Student: The target is a phycobilisome protein from Cyanophyceae: MQAELNELLVQAENRYLQTEELLGFKSYAETLAQRLKIYEFLRDREVVIFQPIADQIQTQFPQEKQERLEQILQQWILIFRHSAMAMLLNDSKYLQERVIDWLLGLVQAHNSQAIDTQVYQLLNTRLNELLSPKALIFLQPFLEQVKTHLLEPGTQKSTR

The starting minibinder is: NQEYTEEELKKGLGHVLYQASKNLDFLKNLLTNKEIKEQMKIVKLAIYVLKKYPDEDDEEYIKLAEKIYKALKQILKERKKQ

Modelled complex:
């Protein structure tokens, strides 16, 4: 949606937009209210979401150094914050370019796939507990984007 | 609204969440200036379209969009003063 609206802005420099094209901006504004409410909920509940996750990974990976678990948790808080912003913008390109492309190399270099997979699963569980199914529809595409591009080896891009 | 005490937040890995919660400015600055300006253009055009093609429920959407526009503009102003 965001990429389509940005393209229409560019085209409007050289032509009048049709009524159907203008209604896309109205539809964007109508969903923006719901996206903002969800964004503010996630922002205000970040500790409630992540504290049980932090407790569980510490218990489940007792063999891991504390510093390593701290770094992975910091990375997942970043992923979560940008996923919420991508949902607010309705912009998968934002999430891909600002977070996913950068972190893919770090995840591979850190060999943290097992821990990352567990954090992702726990995050999904927390979000299902705290958000209505209707609210999850807005966030789910961006969570799936994270899963597909960071956690699933068979979906890595050949961009070397 | 579940609240955690400062001492509870500092235990184990919770200290990471405690430090993150103190840095709420990171959330305000997730977008670059370019991204904020692009969003402001989209929101401004959405407000124009809502006013031009009115519907019974649109006044609430217009008020929200205007609030968002002002918030984005304020972020840019604060960044210029730094």
């Amino acid at each position: 949606m965001q990429a389509e609206l940005n393209e229409l802005l560019v085209q409007a420099e050289n032509r009048y937009l049709q009524t159907e094209e203008l209604l896309g901006f109205k539809s964007y504004a109508e969903t923006l209210a719901q996206r903002l409410k969800i964004y503010e909920f996630l922002r205000d509940r970040e500790v409630v979401i992540f504290q049980p996750i932090a407790d569980q990974i510490q218990t489940q990976f007792p063999q891991e150094k504390q510093e390593r678990l701290e770094q992975i948790l910091q990375q997942w808080i970043l992923i979560f914050r940008h996923s919420a912003m991508a949902m607010l913008l309705n912009d998968s390109k934002y999430l891909q370019e600002r977070v996913i492309d950068w972190l893919l190399g770090l995840v591979q270099a850190h060999n943290s796939q097992a821990i990352d997979t567990q954090v992702y699963q726990l995050l999904n569980t927390r979000l299902n507990e705290l958000l209505s199914p209707k609210a999850l529809i807005f966030l789910q595409p961006f969570l799936e984007q994270v899963k597909t591009h960071l956690l699933e080896p068979g979906t890595q891009k050949s961009t070397r | 609204n579940q609240e955690y005490t400062e001492e509870e937040l500092k235990k184990g890995l919770g200290h990471v969440l405690y430090q993150a919660s103190k840095n709420l400015d990171f959330l305000k600055n997730l977008l670059t200036n370019k991204e904020i300006k692009e969003q402001m253009k989209i929101v401004k055009l959405a407000i124009y379209v809502l006013k031009k093609y009115p519907d019974e429920d649109d006044e609430e959407y217009i008020k929200l969009a205007e609030k968002i526009y002002k918030a984005l503009k304020q972020i840019l102003k604060e960044r210029k003063k730094q």

All structures and binding effects here are computed, not measured.

Is lysine in place of the binder's Leu31 predicted to enhance binding?

Tutor: No, it reduces predicted binding. This loop leucine rests against the target's Met85, Leu89 and Tyr94. With lysine, the binder cannot be placed reliably, probably because a charge suits that greasy patch poorly. The starting design remains the template, the best design so far, on which each round builds.

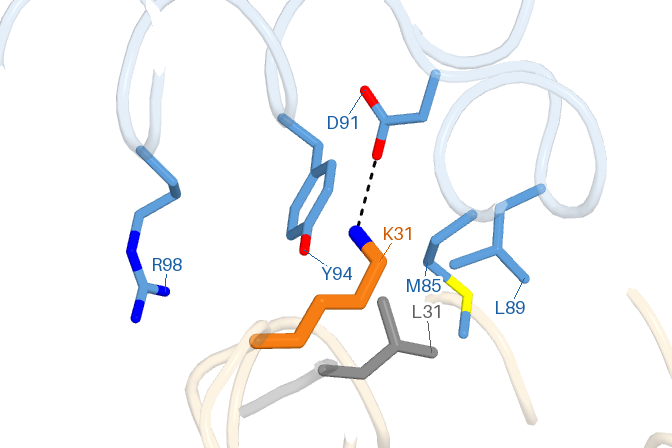
Lysine in place of Leu31 near the target's Met85, Leu89 and Tyr94, with the old side chain gray, the new orange and target residues blue. These views use one predicted model apiece and draw its polar contacts as dashes; only those that persist from model to model count as bonds in the text.

Student: With aspartate in place of Leu13, does the binder retain less predicted affinity than the template?

Tutor: Yes, it retains less. Leu13, in helix 2, nestles among the target's Ala54, Ile57, Gln58, Leu69 and Glu70. The variant's pose is uncertain, but burying an acid beside Glu70 is plausibly costly.

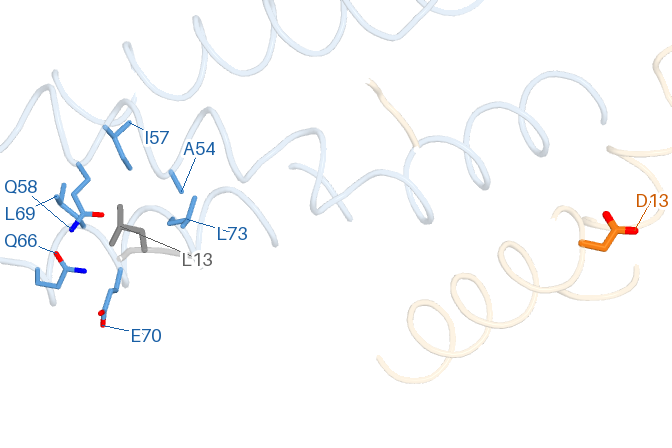
Aspartate in place of Leu13, overlaid on the earlier pose by the target's Ile57, Leu69 and Glu70.

Student: Which way does modelled binding move with valine in place of Leu50?

Tutor: Downward. From helix 4, leucine reaches the target's Lys26 and Ala29. Valine gives no dependable arrangement; its shorter reach or weaker preference for helices may be responsible.

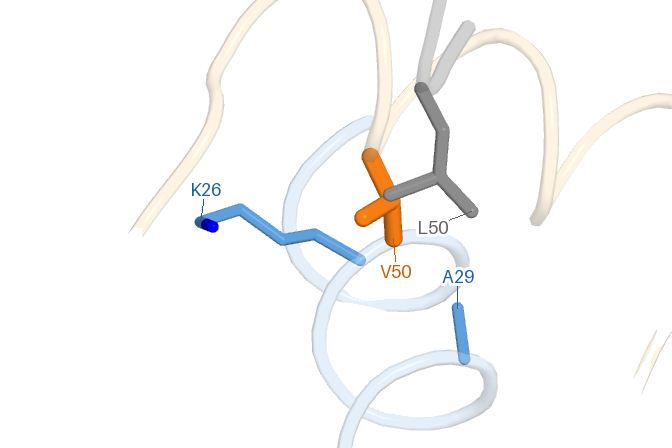
Valine in place of Leu50, beside the target's Lys26 and Ala29.

Student: Predict the consequence of glutamate in place of Asn23 for target engagement.

Tutor: Probably no change. The loop asparagine only grazes the target's Arg81, whereas glutamate forms a salt bridge with it. The cost of shedding water may offset that attraction. Asn23 stays.

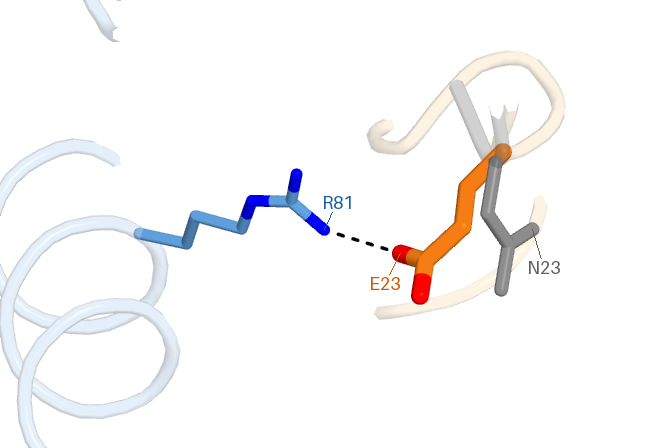
Glutamate in place of Asn23, beside the target's Arg81.

Student: Does phenylalanine in place of Leu64 enhance computed binding?

Tutor: No, it is about the same. Leucine, in helix 5, touches the target's Ala33 and Leu36, while the bulkier ring keeps only Ala33. The template keeps leucine.

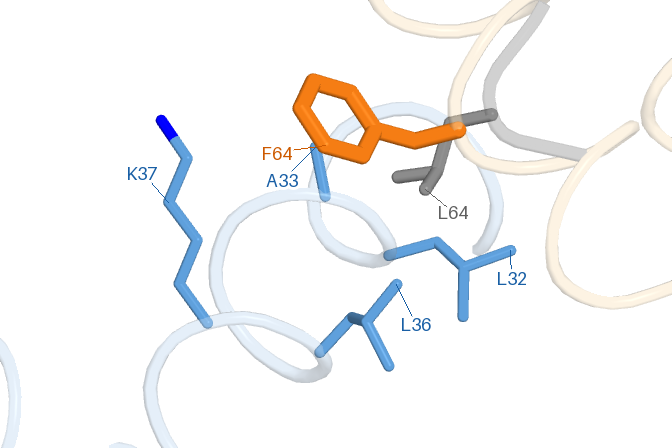
Phenylalanine in place of Leu64, near the target's Ala33 and Leu36.

Student: Does phenylalanine in place of Gln39 leave less predicted affinity?

Tutor: Yes, it leaves less. Gln39, in helix 4, hydrogen-bonds to the target's Gln2 and Tyr28 and touches its Leu89. Phenylalanine's ring cannot make those bonds and may crowd the site, which could explain why no convincing complex emerges.

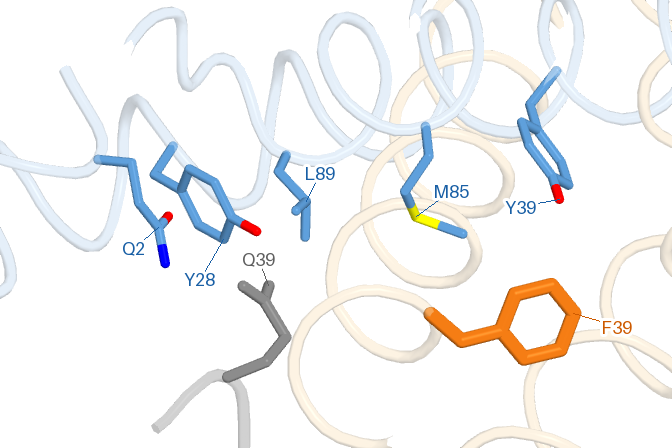
Phenylalanine in place of Gln39, overlaid on the earlier pose by the target's Gln2, Tyr28 and Leu89.

Student: Where does predicted binding go with arginine in place of Leu64?

Tutor: Downward, and the binder's placement becomes uncertain. Since leucine and phenylalanine fare alike, the target's Ala33 and Leu36 seem to prefer a nonpolar neighbor.

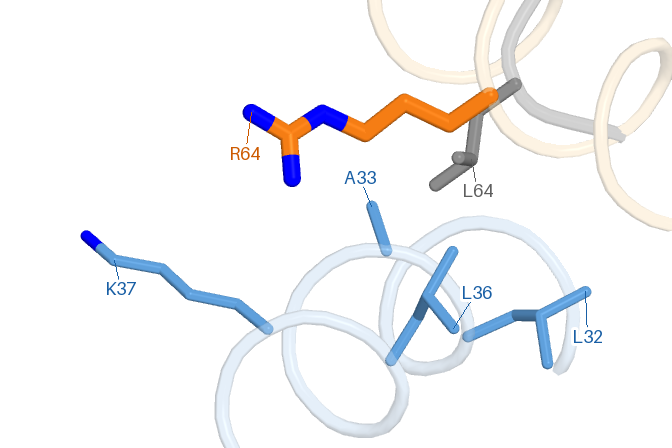
Arginine in place of Leu64, near the target's Ala33, Leu36 and Lys37.

Student: What is the forecast for tryptophan in place of Phe26?

Tutor: Probably stronger engagement. Phenylalanine, in helix 3, lies against the target's Leu78 and Arg81. Tryptophan leaves Leu78, keeps Arg81 and adds Tyr39, Arg43, Glu46, Phe80 and Ala84. Its broad ring apparently fits better among these aromatic groups and long charged side chains. The mutation enters the template.

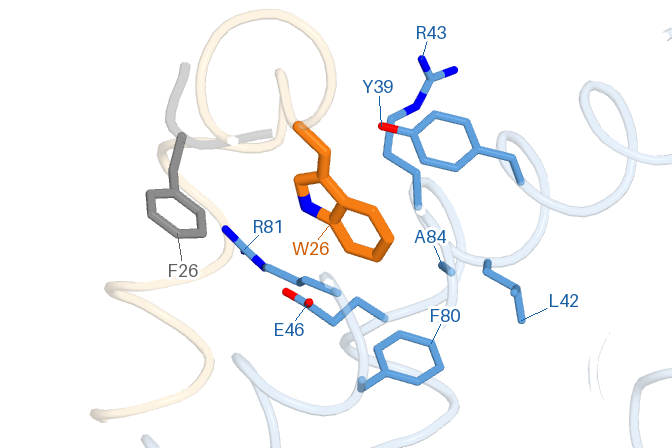
Tryptophan in place of Phe26, with the old binder overlaid on the new pose, by the target's Tyr39, Arg43, Phe80 and Arg81.

Student: Is leucine in place of Ala65 expected to enhance binding?

Tutor: Yes, greatly. Alanine, in helix 5, hardly reaches the target's Leu32; leucine presses against both Leu32 and Ala33, likely filling a hydrophobic gap. Elsewhere, the binder's Lys41 gains a salt bridge to the target's Glu13, though the binder's Gln39 loses its hydrogen bonds. Leu65 is carried forward.

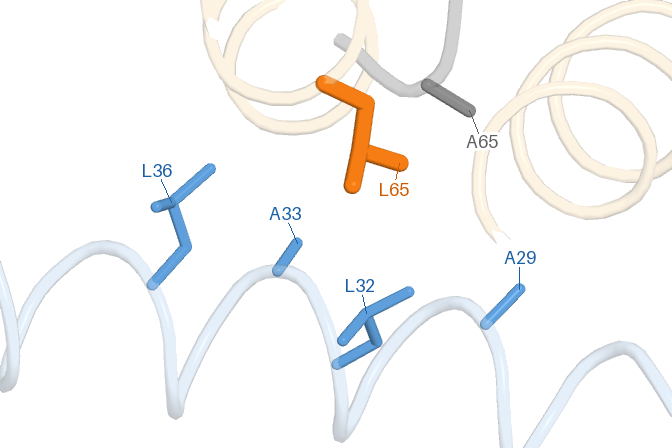
Leucine in place of Ala65, beside the target's Leu32 and Ala33.

Student: With histidine in place of Tyr53, is less computed affinity retained?

Tutor: Yes, far less. The loop tyrosine spreads across the target's Thr19, Leu22, Leu23 and Lys26, with a backbone hydrogen bond to that lysine. Histidine merely brushes Leu22, and seems too small and polar to cover the patch.

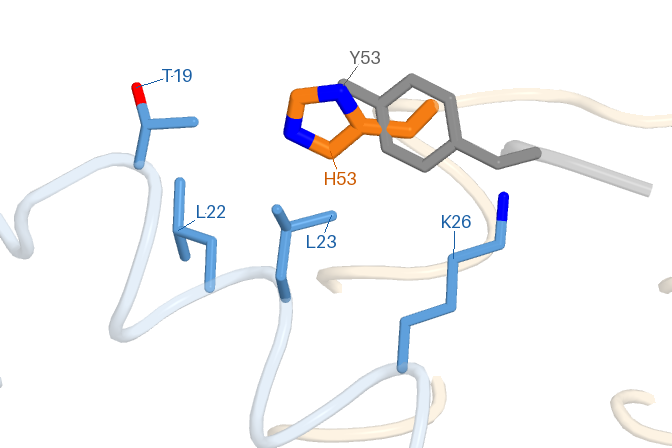
Histidine in place of Tyr53, near the target's Thr19, Leu22, Leu23 and Lys26.

Student: Which direction does modelled binding take with isoleucine in place of Trp26?

Tutor: Steeply downward. Isoleucine keeps no lasting contact where tryptophan spans the target's Tyr39, Phe80 and Arg81, suggesting that hydrophobicity alone is insufficient.

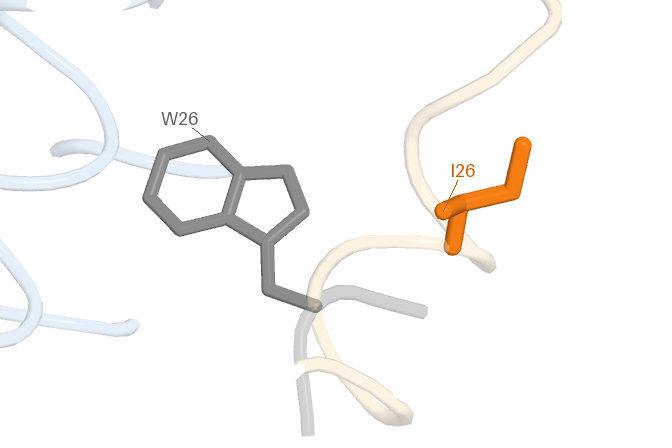
Isoleucine in place of Trp26, with the old binder overlaid on the new pose and no target residue close enough to draw.

Student: Predict the consequence of this round's mutation, leucine in place of Tyr4.

Tutor: Probably no change in engagement. Either loop residue leans on the target's Gln51, so the ring appears dispensable. Tyr4 stays.

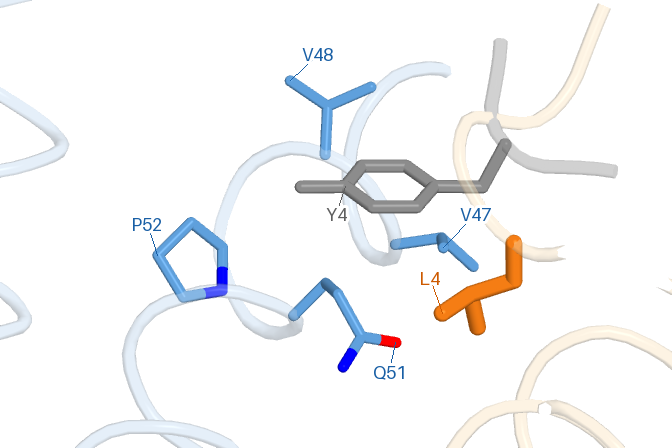
Leucine in place of Tyr4, near the target's Val47, Val48 and Gln51.

Student: Does histidine in place of Glu35 enhance predicted binding?

Tutor: No, it reduces it sharply. Both residues touch the target's Tyr94 from helix 4, but only glutamate forms a salt bridge with its Arg98. Losing that charge pair is the likely cause.

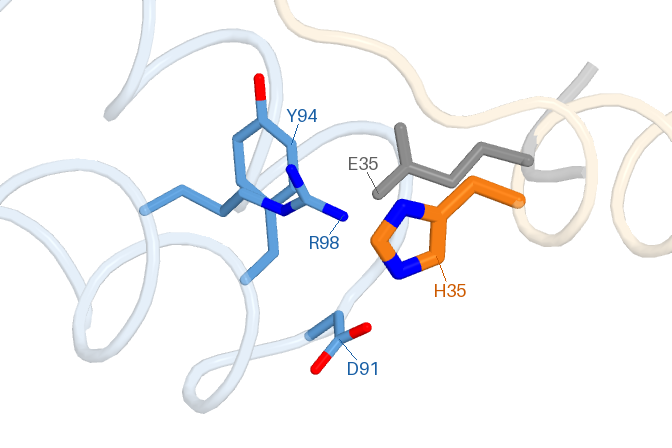
Histidine in place of Glu35, beside the target's Tyr94 and Arg98.

Student: With lysine in place of Leu24, does the binder retain less modelled affinity?

Tutor: No, it holds more. The loop leucine rests on the target's Arg43, while lysine only skims Arg43 and Asp44. Attraction to the aspartate is possible, but the contacts don't clearly explain the gain. Lys24 joins the template.

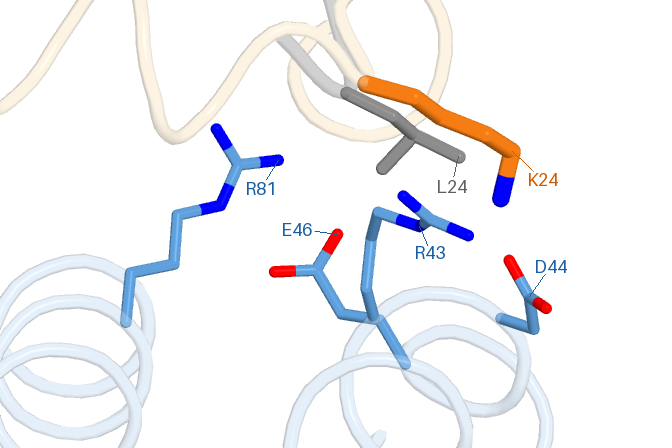
Lysine in place of Leu24, near the target's Arg43 and Asp44.

Student: Which way does computed binding move with phenylalanine in place of Leu30?

Tutor: Essentially nowhere. From helix 3, both meet the target's Arg81, His82 and Met85. The ring also reaches the target's Leu78, but a backbone hydrogen bond to its Tyr94 disappears, perhaps an even trade. Leu30 stays.

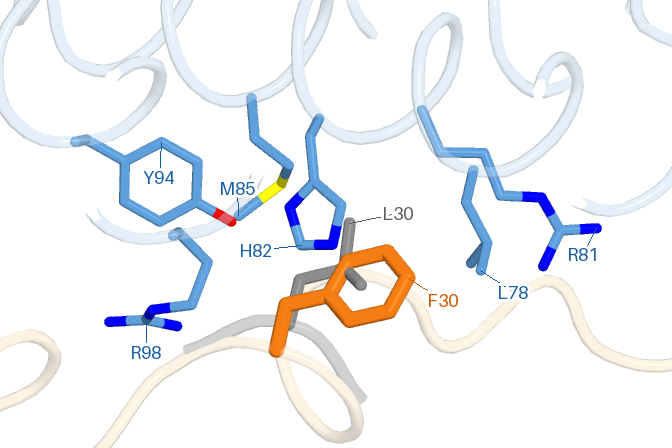
Phenylalanine in place of Leu30, among the target's Leu78, Arg81, His82 and Met85.

Student: Predict the effect of glycine in place of Leu65.

Tutor: Probably far weaker engagement. Without a side chain, the hold on the target's Leu32 and Ala33 vanishes, and glycine may also loosen the helix.

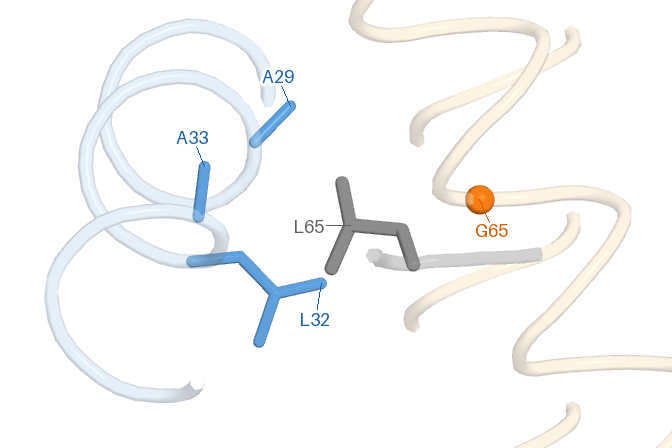
Glycine in place of Leu65, near the target's Leu32 and Ala33.

Student: Is glutamine in place of Trp26 predicted to enhance binding?

Tutor: No, predicted binding falls steeply. Glutamine sustains none of tryptophan's contacts, including those with the target's Tyr39, Phe80 and Arg81. As with isoleucine, the missing broad ring seems decisive.

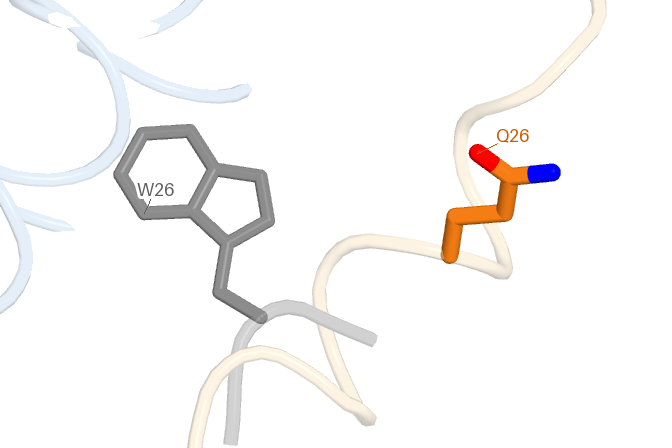
Glutamine in place of Trp26, with the old binder overlaid on the new pose and no target residue close enough to draw.

Student: Which design ranks highest overall?

Tutor: The one carrying Lys24, Trp26 and Leu65, predicted to bind far better than the start: NQEYTEEELKKGLGHVLYQASKNKDWLKNLLTNKEIKEQMKIVKLAIYVLKKYPDEDDEEYIKLLEKIYKALKQILKERKKQ

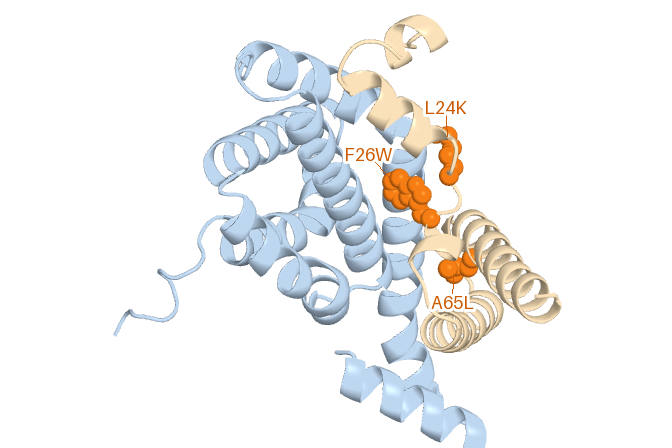
The final complex, with the target pale blue, the binder pale orange and its Lys24, Trp26 and Leu65 side chains as orange spheres.

Student: What does this target want from a binder?

Tutor: The predictions favor large aromatics at binder positions 26 and 53, tryptophan and tyrosine respectively, and leucines at 13, 31, 50 and 65 to cover nonpolar surfaces. They also favor Glu35 opposite the target's Arg98, lysine over leucine at 24, and glutamine over phenylalanine at 39. Positions 4, 23, 30 and 64 tolerate some variation. The predictions argue against aspartate at 13, positive charges at 31 and 64, and shrinking the side chains at 26, 50, 53 and 65.